# Designing a minibinder against a Deinococcus anti-sigma factor antagonist

The target was an anti-sigma factor antagonist from Deinococcus.

Target sequence: MNRPPVDLNIEQRGTDAARSIHLSGRLDAHQVPAFLGAAQPLAPHTTLDLAGVTFMDSSGLAALVKLVRSAREQAASVEIVNVQDAVRLAMEITGLYAVLPIRTA

Starting binder sequence: MREEKIRKAIYDQLESLINYDPGVLDEEDRRFVMETFKDFVKANGLTKLFLEVAEELRDIDSEKVEELRKFFKR

The two are predicted to dock like this:
Amino acid sequence: MNRPPVDLNIEQRGTDAARSIHLSGRLDAHQVPAFLGAAQPLAPHTTLDLAGVTFMDSSGLAALVKLVRSAREQAASVEIVNVQDAVRLAMEITGLYAVLPIRTA
Amino acid sequence: MREEKIRKAIYDQLESLINYDPGVLDEEDRRFVMETFKDFVKANGLTKLFLEVAEELRDIDSEKVEELRKFFKR
Repeated sequence: MNRPPVDLNIEQRGTDAARSIHLSGRLDAHQVPAFLGAAQPLAPHTTLDLAGVTFMDSSGLAALVKLVRSAREQAASVEIVNVQDAVRLAMEITGLYAVLPIRTA
Repeated sequence: MREEKIRKAIYDQLESLINYDPGVLDEEDRRFVMETFKDFVKANGLTKLFLEVAEELRDIDSEKVEELRKFFKR
């Protein structure tokens, strides 16, 4: 999918034990390598904050699945917070909302 | 929920699956997304809408659209 000039911004906060990764912009196939490079290796507890994410395609969704699967293999945790309407719909219609570790409150 | 929003969401996700780059993510990750997508579409009675959107994407890659159509009908 083509997009406006706004790319993905990635900001990391927290500690080696509990890290949060704050995303804004679009998470599509072009941005997946940068996202995975920033997120891996996973901290024991990682929070993905999607408050600024306005678009996510199937490649972005698959990248989330990869991280969640990796966390399970390492006995680490990932939670996903602040999912906005457009991304929530993408997760819902692909059936991933029910299987991703999304925290709503 | 407007059908228009659901249709666009299906379109965006299908287009991404057609243009999926295995050099970026492996096939296991792609297949998982495809399986959950198919399960949701079938469970929620969206198969007809899915197929209509898939036909709109045939100009991008008709062979891949046909593969996805068969996968989702199985």

All structures and effects on binding described here were predicted by computer, and none was measured in the laboratory.

## The binder's first helix

Round 1 made the binder replacement D12L, which left the modelled interface essentially unchanged. The aspartate had rested against the target's F55, and the leucine did the same. A hydrophobic side chain might seem the natural partner for an aromatic ring, but this contact apparently tolerated either chemistry. The starting design remained the baseline, the best design so far, on which each new round was built.

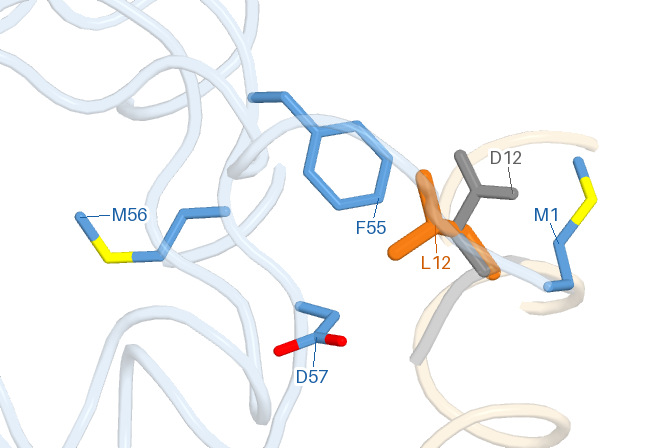
D12L beside the target's M1, F55, M56 and D57, with the old side chain in gray, the new one in orange and target residues in blue. Dashes in these pictures mark polar contacts in a single prediction; the text follows the consensus of the predictions, so the two can differ.

In round 2, I6Y was computed to be neutral. The isoleucine had only grazed the target's L89 and I93, whereas the larger tyrosine lay against both. The binder's K5 also reached L89, but its F32 lost contact with the target's V99. The gains and the loss may have offset one another, and I6 was retained.

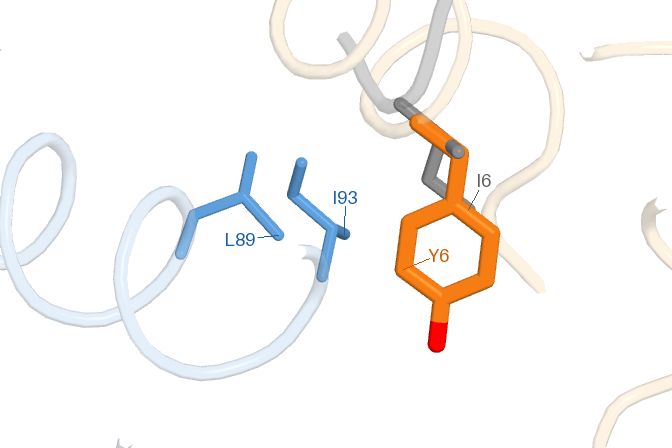
I6Y with the target's L89 and I93.

With L17V in round 3, the modelled interface deteriorated. The leucine had leaned on the target's S58, which the shorter valine scarcely reached. Although some contacts formed elsewhere, the binder's Q13 lost a hydrogen bond to S58 and its contact with I93, and the binder's T36 lost its hydrogen bond to the backbone of target T94. Leucine's extra length probably helped seat the helix over S58, so it stayed.

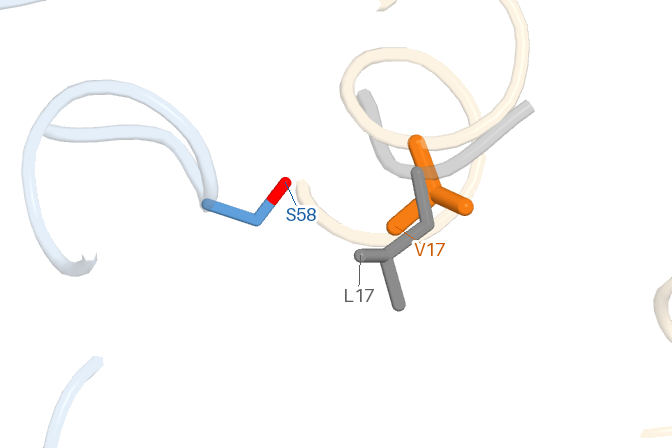
L17V with the target's S58.

## The second helix and the target's hydrophobic patch

Round 4 combined K5E/L17T/F32N/F37L and was computed to be highly unfavorable. The binder could no longer be placed reliably on the target, so there were no new contacts to interpret. In the baseline, its F32 had covered the target's V65, L96 and V99, its F37 had lain against I93 and T94, and its L17 had met S58, while K5 was only marginally involved. Removing so much hydrophobic bulk at once was a plausible cause, but no single replacement could be blamed. All four were discarded.

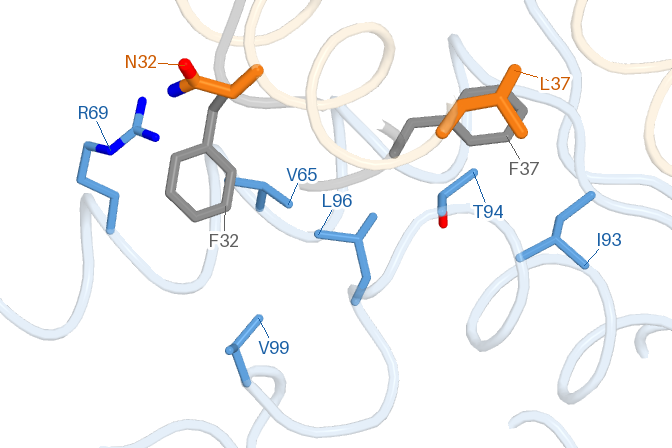
F37L and F32N with the target's V65, R69, I93, T94, L96 and V99.

F37Y, in round 5, made no appreciable difference to the modelled interface. The phenylalanine had contacted the target's I93 and T94 and shared a backbone-to-backbone hydrogen bond with T94. Tyrosine gave up that bond and the I93 contact, but lay against T94 and L96 and hydrogen-bonded to the target's S58. The site evidently had room for a hydroxyl on the ring, perhaps because a polar partner was within reach. The baseline kept F37.

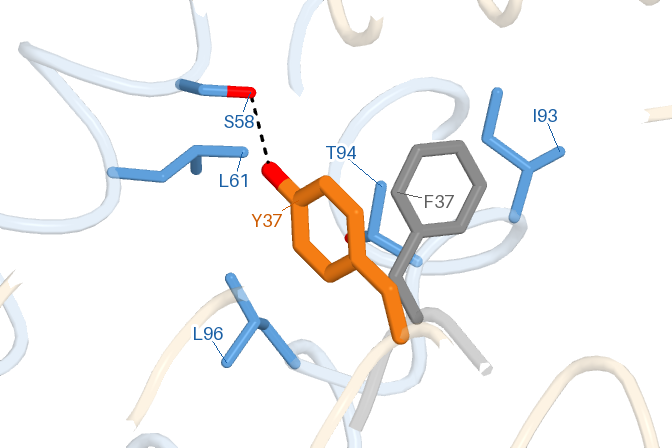
F37Y with the target's S58, L61, I93, T94 and L96.

## Around the target's R69 and T94

Round 6 introduced E28R, and the modelled interface improved. The glutamate, on the binder's second helix, had formed a salt bridge with the target's R69. The arginine instead lay against R69, bringing two positive charges close together, while the neighboring binder residue D29 gained a contact with the target's A62.

Charge alone would have suggested the opposite result. Exposed salt bridges often contribute little, however, and arginines can stack against each other, so side-chain contact may have mattered more here than charge. The contacts did not settle the question. E28R entered the baseline.

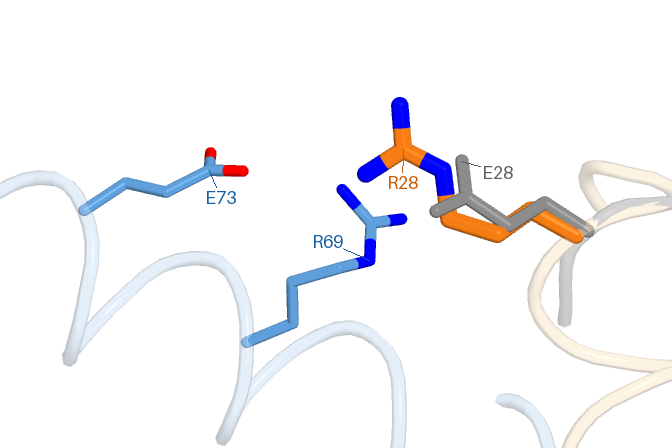
E28R with the target's R69 and E73.

The F37V replacement of round 7 was computed to be unfavorable. Valine still touched the target's T94, but lost the I93 contact and the backbone hydrogen bond. Elsewhere, the binder's A9 parted from I93 and its T36 lost the bond to the T94 backbone, while its F40 and F50 made new contacts with T94 and I93, respectively. Since tyrosine had been tolerated, the likely problem was that valine was too small to fill the space of a ring. It was dropped.

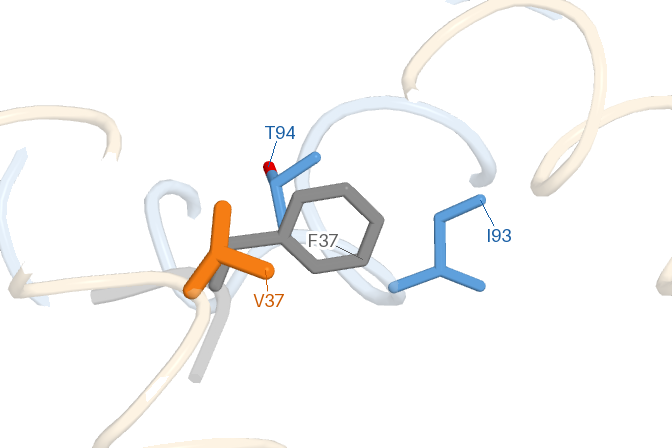
F37V with the target's I93 and T94.

Round 8 brought R2N/Q13Y/V33I/F40K, and the modelled interface deteriorated sharply. The binder's Q13 had hydrogen-bonded to the backbone of the target's M56 and S58 and to the S58 side chain. Tyrosine lay against S58, L61 and T94 but made none of those bonds, and the nearby binder residue S16 lost its bonds to D57 and the S59 backbone, though it gained one to S58.

On the second helix, I33 kept the valine's contacts with the target's A62 and L96 and added S58, while K40 touched T94 and G95 where the phenylalanine had covered E92, I93 and G95. Position 2 lost only a faint contact with target L89. Disruption of the polar network around Q13 was the most suggestive change, but it was never tested alone. The set was rejected.

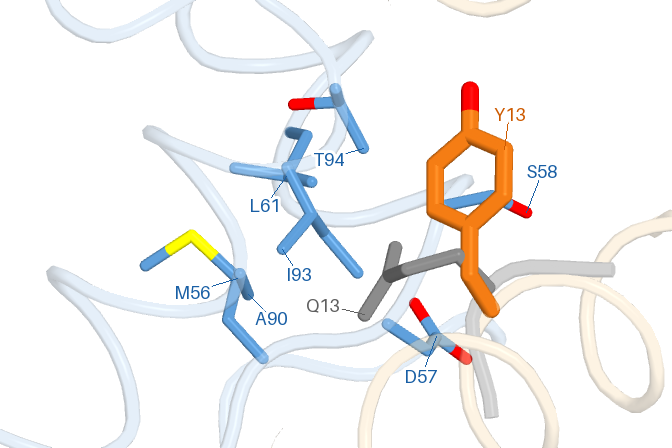
Q13Y with the target's M56, D57, S58, L61, A90, I93 and T94.

In round 9, T36E was computed to be unfavorable. The threonine had hydrogen-bonded to the backbone of the target's T94 and rested against G95 and L96, whereas glutamate kept only the L96 contact. A long, negatively charged side chain probably fitted poorly beside backbone carbonyls and a leucine, where a compact, neutral one could sit close. T36 stayed in the baseline.

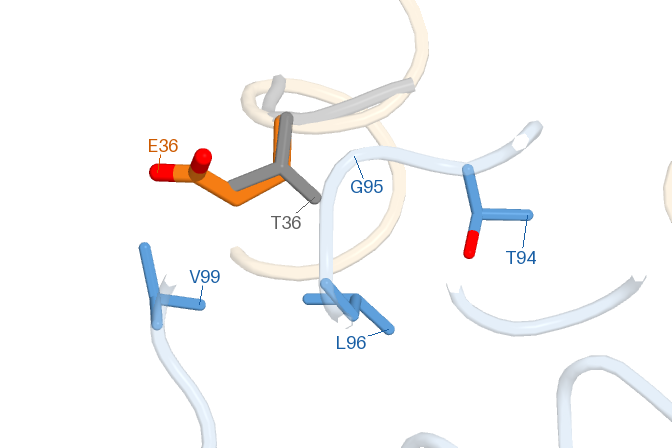
T36E with the target's T94, G95, L96 and V99.

Round 10 tested R28Y, and the modelled interface held steady. Tyrosine lay against the target's R69 as the arginine had, without the pairing of like charges. A positive charge at this binder position therefore seemed unnecessary. Both residues offer a flat group that can lie alongside an arginine, which might explain their similar results. R28 was kept.

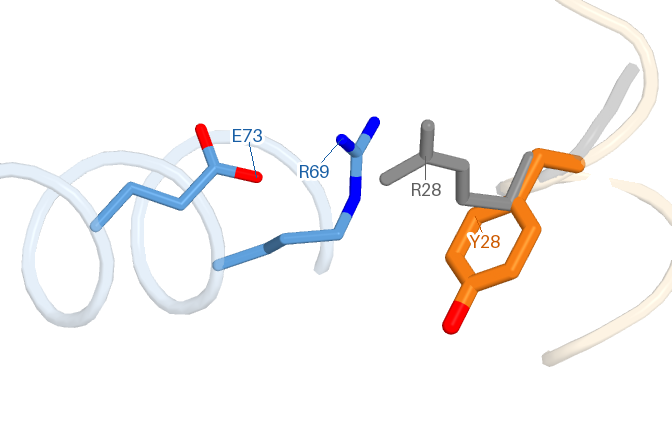
R28Y with the target's R69 and E73.

## Around the target's L89 and I93

R2K in round 11 was computed to be neither favorable nor unfavorable. Near the binder's N terminus, the arginine had just brushed the target's L89, and the lysine made no lasting contact. Exchanging one positive side chain for another at the rim presumably put little at stake, and the baseline was unchanged.

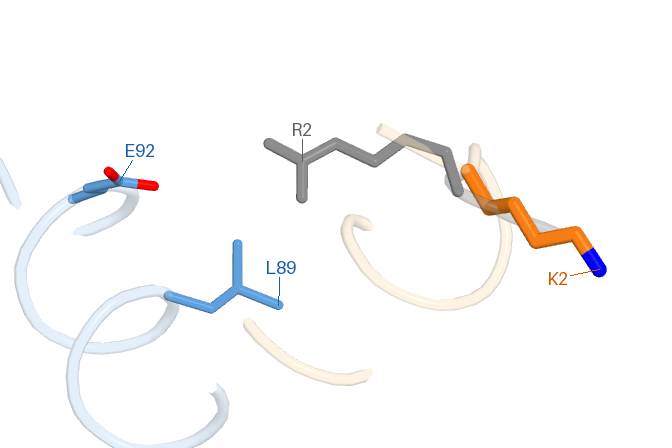
R2K with the target's L89 and E92.

The modelled interface improved with A9V in round 12. The alanine, on the binder's first helix, had already touched the target's L89 and I93. Valine kept both contacts and reached A90, and the binder's I6 now settled against I93. The added methyl groups probably filled spare room on this nonpolar surface without displacing the neighbors. A9V was carried forward alongside E28R.

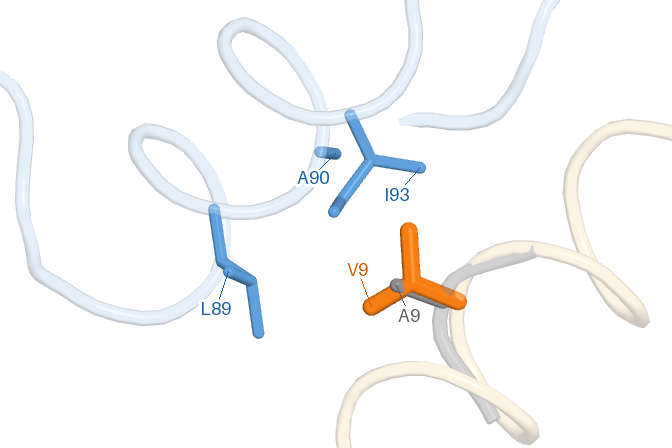
A9V with the target's L89, A90 and I93.

Round 13 made F37H, which was computed to be unfavorable. Histidine preserved the contact and backbone hydrogen bond with the target's T94, but no longer reached I93. That target residue also lost the binder's I6, although it gained F50.

The backbone bond could not explain the pattern at position 37, because tyrosine had lost it without penalty and histidine kept it yet fared worse. Taken with valine, these results suggested a need for a large, mostly hydrophobic ring that could reach beyond T94 to I93 or L96. Phenylalanine remained.

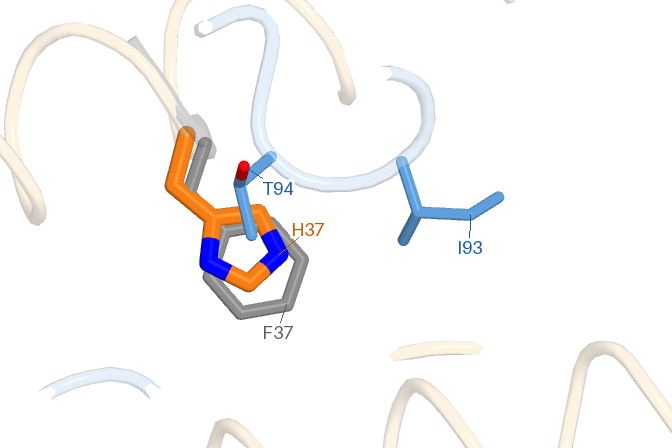
F37H with the target's I93 and T94.

## The binder's outer helices and the target's E92 to L96 stretch

In round 14, S62A had no evident effect on the modelled interface. This position lay on the binder's fourth helix, and neither serine nor alanine made a persistent contact with the target. Alanine generally suits helices, but any such benefit did not show here, and the replacement was not adopted.

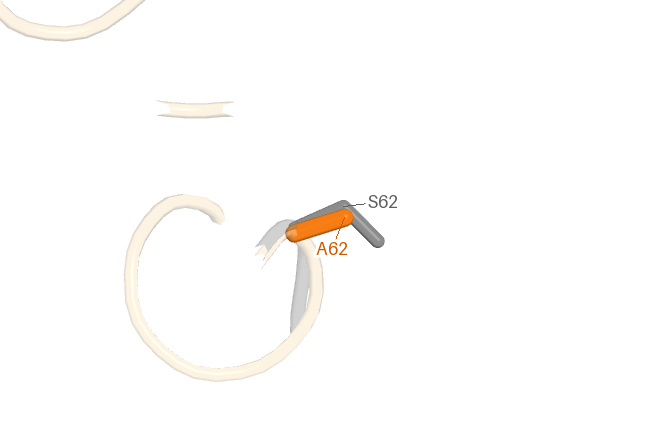
S62A on the binder, with no target residue close enough to be drawn.

Round 15 combined R2S/T36N/F40S/I60V, and the modelled interface improved. The binder's F40 had lain over the target's E92, I93 and G95, whereas the much smaller serine hydrogen-bonded to the backbone of E92 and I93. Those residues sit at the end of a target helix, where backbone carbonyls are often free to accept a bond from a hydroxyl.

The binder's N36 kept the threonine's contacts with G95 and L96 but lost the bond to the T94 backbone. That bond was thus dispensable in this combination, which hinted that glutamate's earlier problem involved its charge or length. Binder positions 2 and 60 had no stable target contact before or after. S40 offered the most visible explanation for the gain, but its contribution was not isolated. All four replacements joined the baseline.

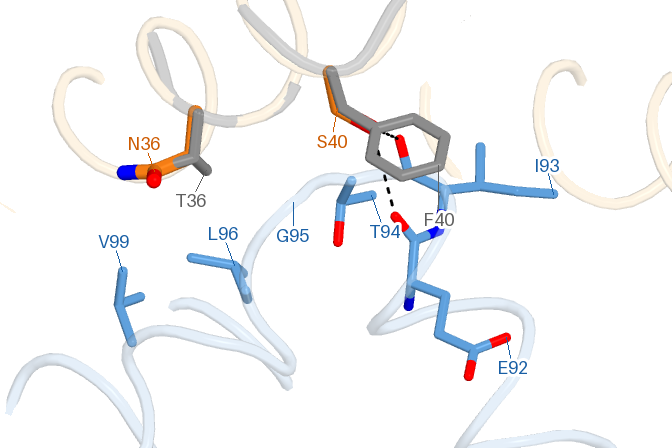
F40S and T36N with the target's E92, I93, T94, G95, L96 and V99.

## The target's D57 to A62 stretch

S16A, in round 16, was computed to be neutral. The serine, on the binder's first helix, had hydrogen-bonded to the target's D57 and S59 and to the backbone of S58 and S59. Alanine lost all of these bonds while staying against D57 and S58. The bonds may have done little more than repay the cost of removing water from the hydroxyl, leaving a small, close-fitting side chain as the main need. The baseline kept S16.

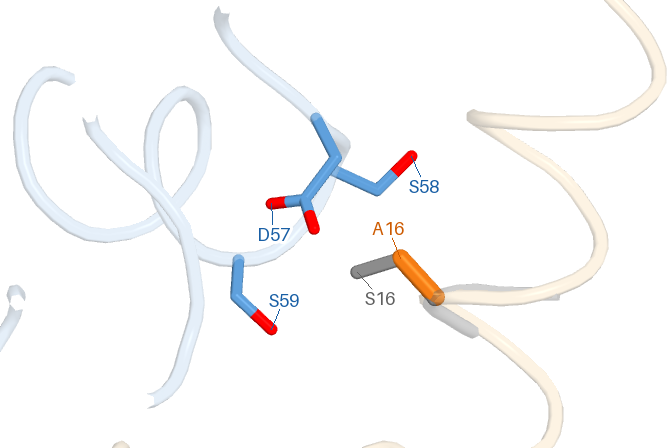
S16A with the target's D57, S58 and S59.

Round 17 made S16A/Y20F/K38R/S40T, and the modelled interface neither improved nor deteriorated. A16 behaved as it had alone. F20, in a binder loop, touched the target's A62 just as the tyrosine had, and binder position 38 remained clear of the target. T40 exchanged the serine's backbone hydrogen bonds for contacts with the target's I93 and G95, and the binder's D29 gained a contact with V65. The bonds from S40 were therefore not essential in this setting, although opposing effects could have cancelled. The set was not retained.

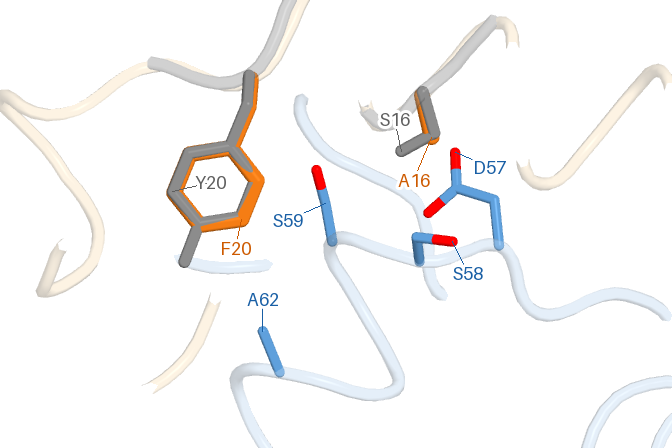
S16A and Y20F with the target's D57, S58, S59 and A62.

## What this target wants from a binder

The best design was the one from round 15, carrying R2S/A9V/E28R/T36N/F40S/I60V. Its modelled interface was greatly improved over the start and was predicted with confidence.

Final binder sequence: MSEEKIRKVIYDQLESLINYDPGVLDERDRRFVMENFKDSVKANGLTKLFLEVAEELRDVDSEKVEELRKFFKR

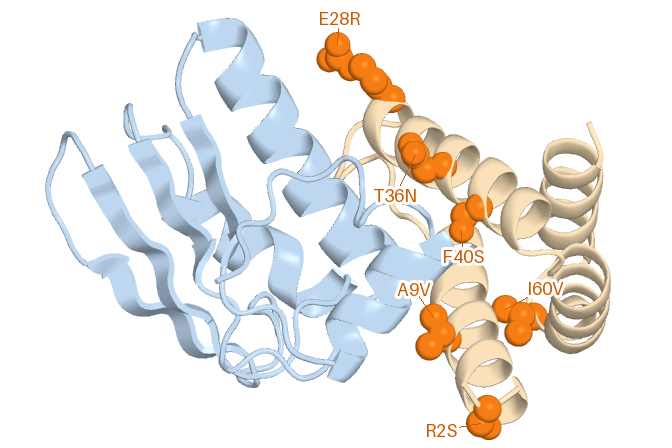
The final complex, with the target in pale blue, the binder in pale orange and the side chains that differ from the start as orange spheres.

The predictions favored a binder that covered the target's nonpolar surface with well-fitted side chains. Valine was preferred to alanine at binder position 9, against L89, A90 and I93, and leucine to valine at position 17, over S58. Position 37 did best with phenylalanine or tyrosine beside T94. The binder's F32 and V33 covered the patch around L96, and its V24 and L25 met the surface around V32, though none of these four was varied alone.

Among polar positions, the predictions supported keeping Q13 bonded to the target's M56 and S58, on the evidence of its contacts and one combined round. Position 16 accepted serine or alanine. Beside the target's E92 to L96 stretch, the best models had small, neutral, polar residues at positions 36 and 40. Opposite R69, arginine was favored over glutamate at position 28, and tyrosine did about as well as arginine.

The predictions argued against shortening L17, putting valine or histidine at position 37, placing glutamate at position 36, and making combined replacements that stripped several central hydrophobic side chains or disturbed the Q13 network. The single replacements tried at binder positions 2, 6, 12 and 62 made little computed difference.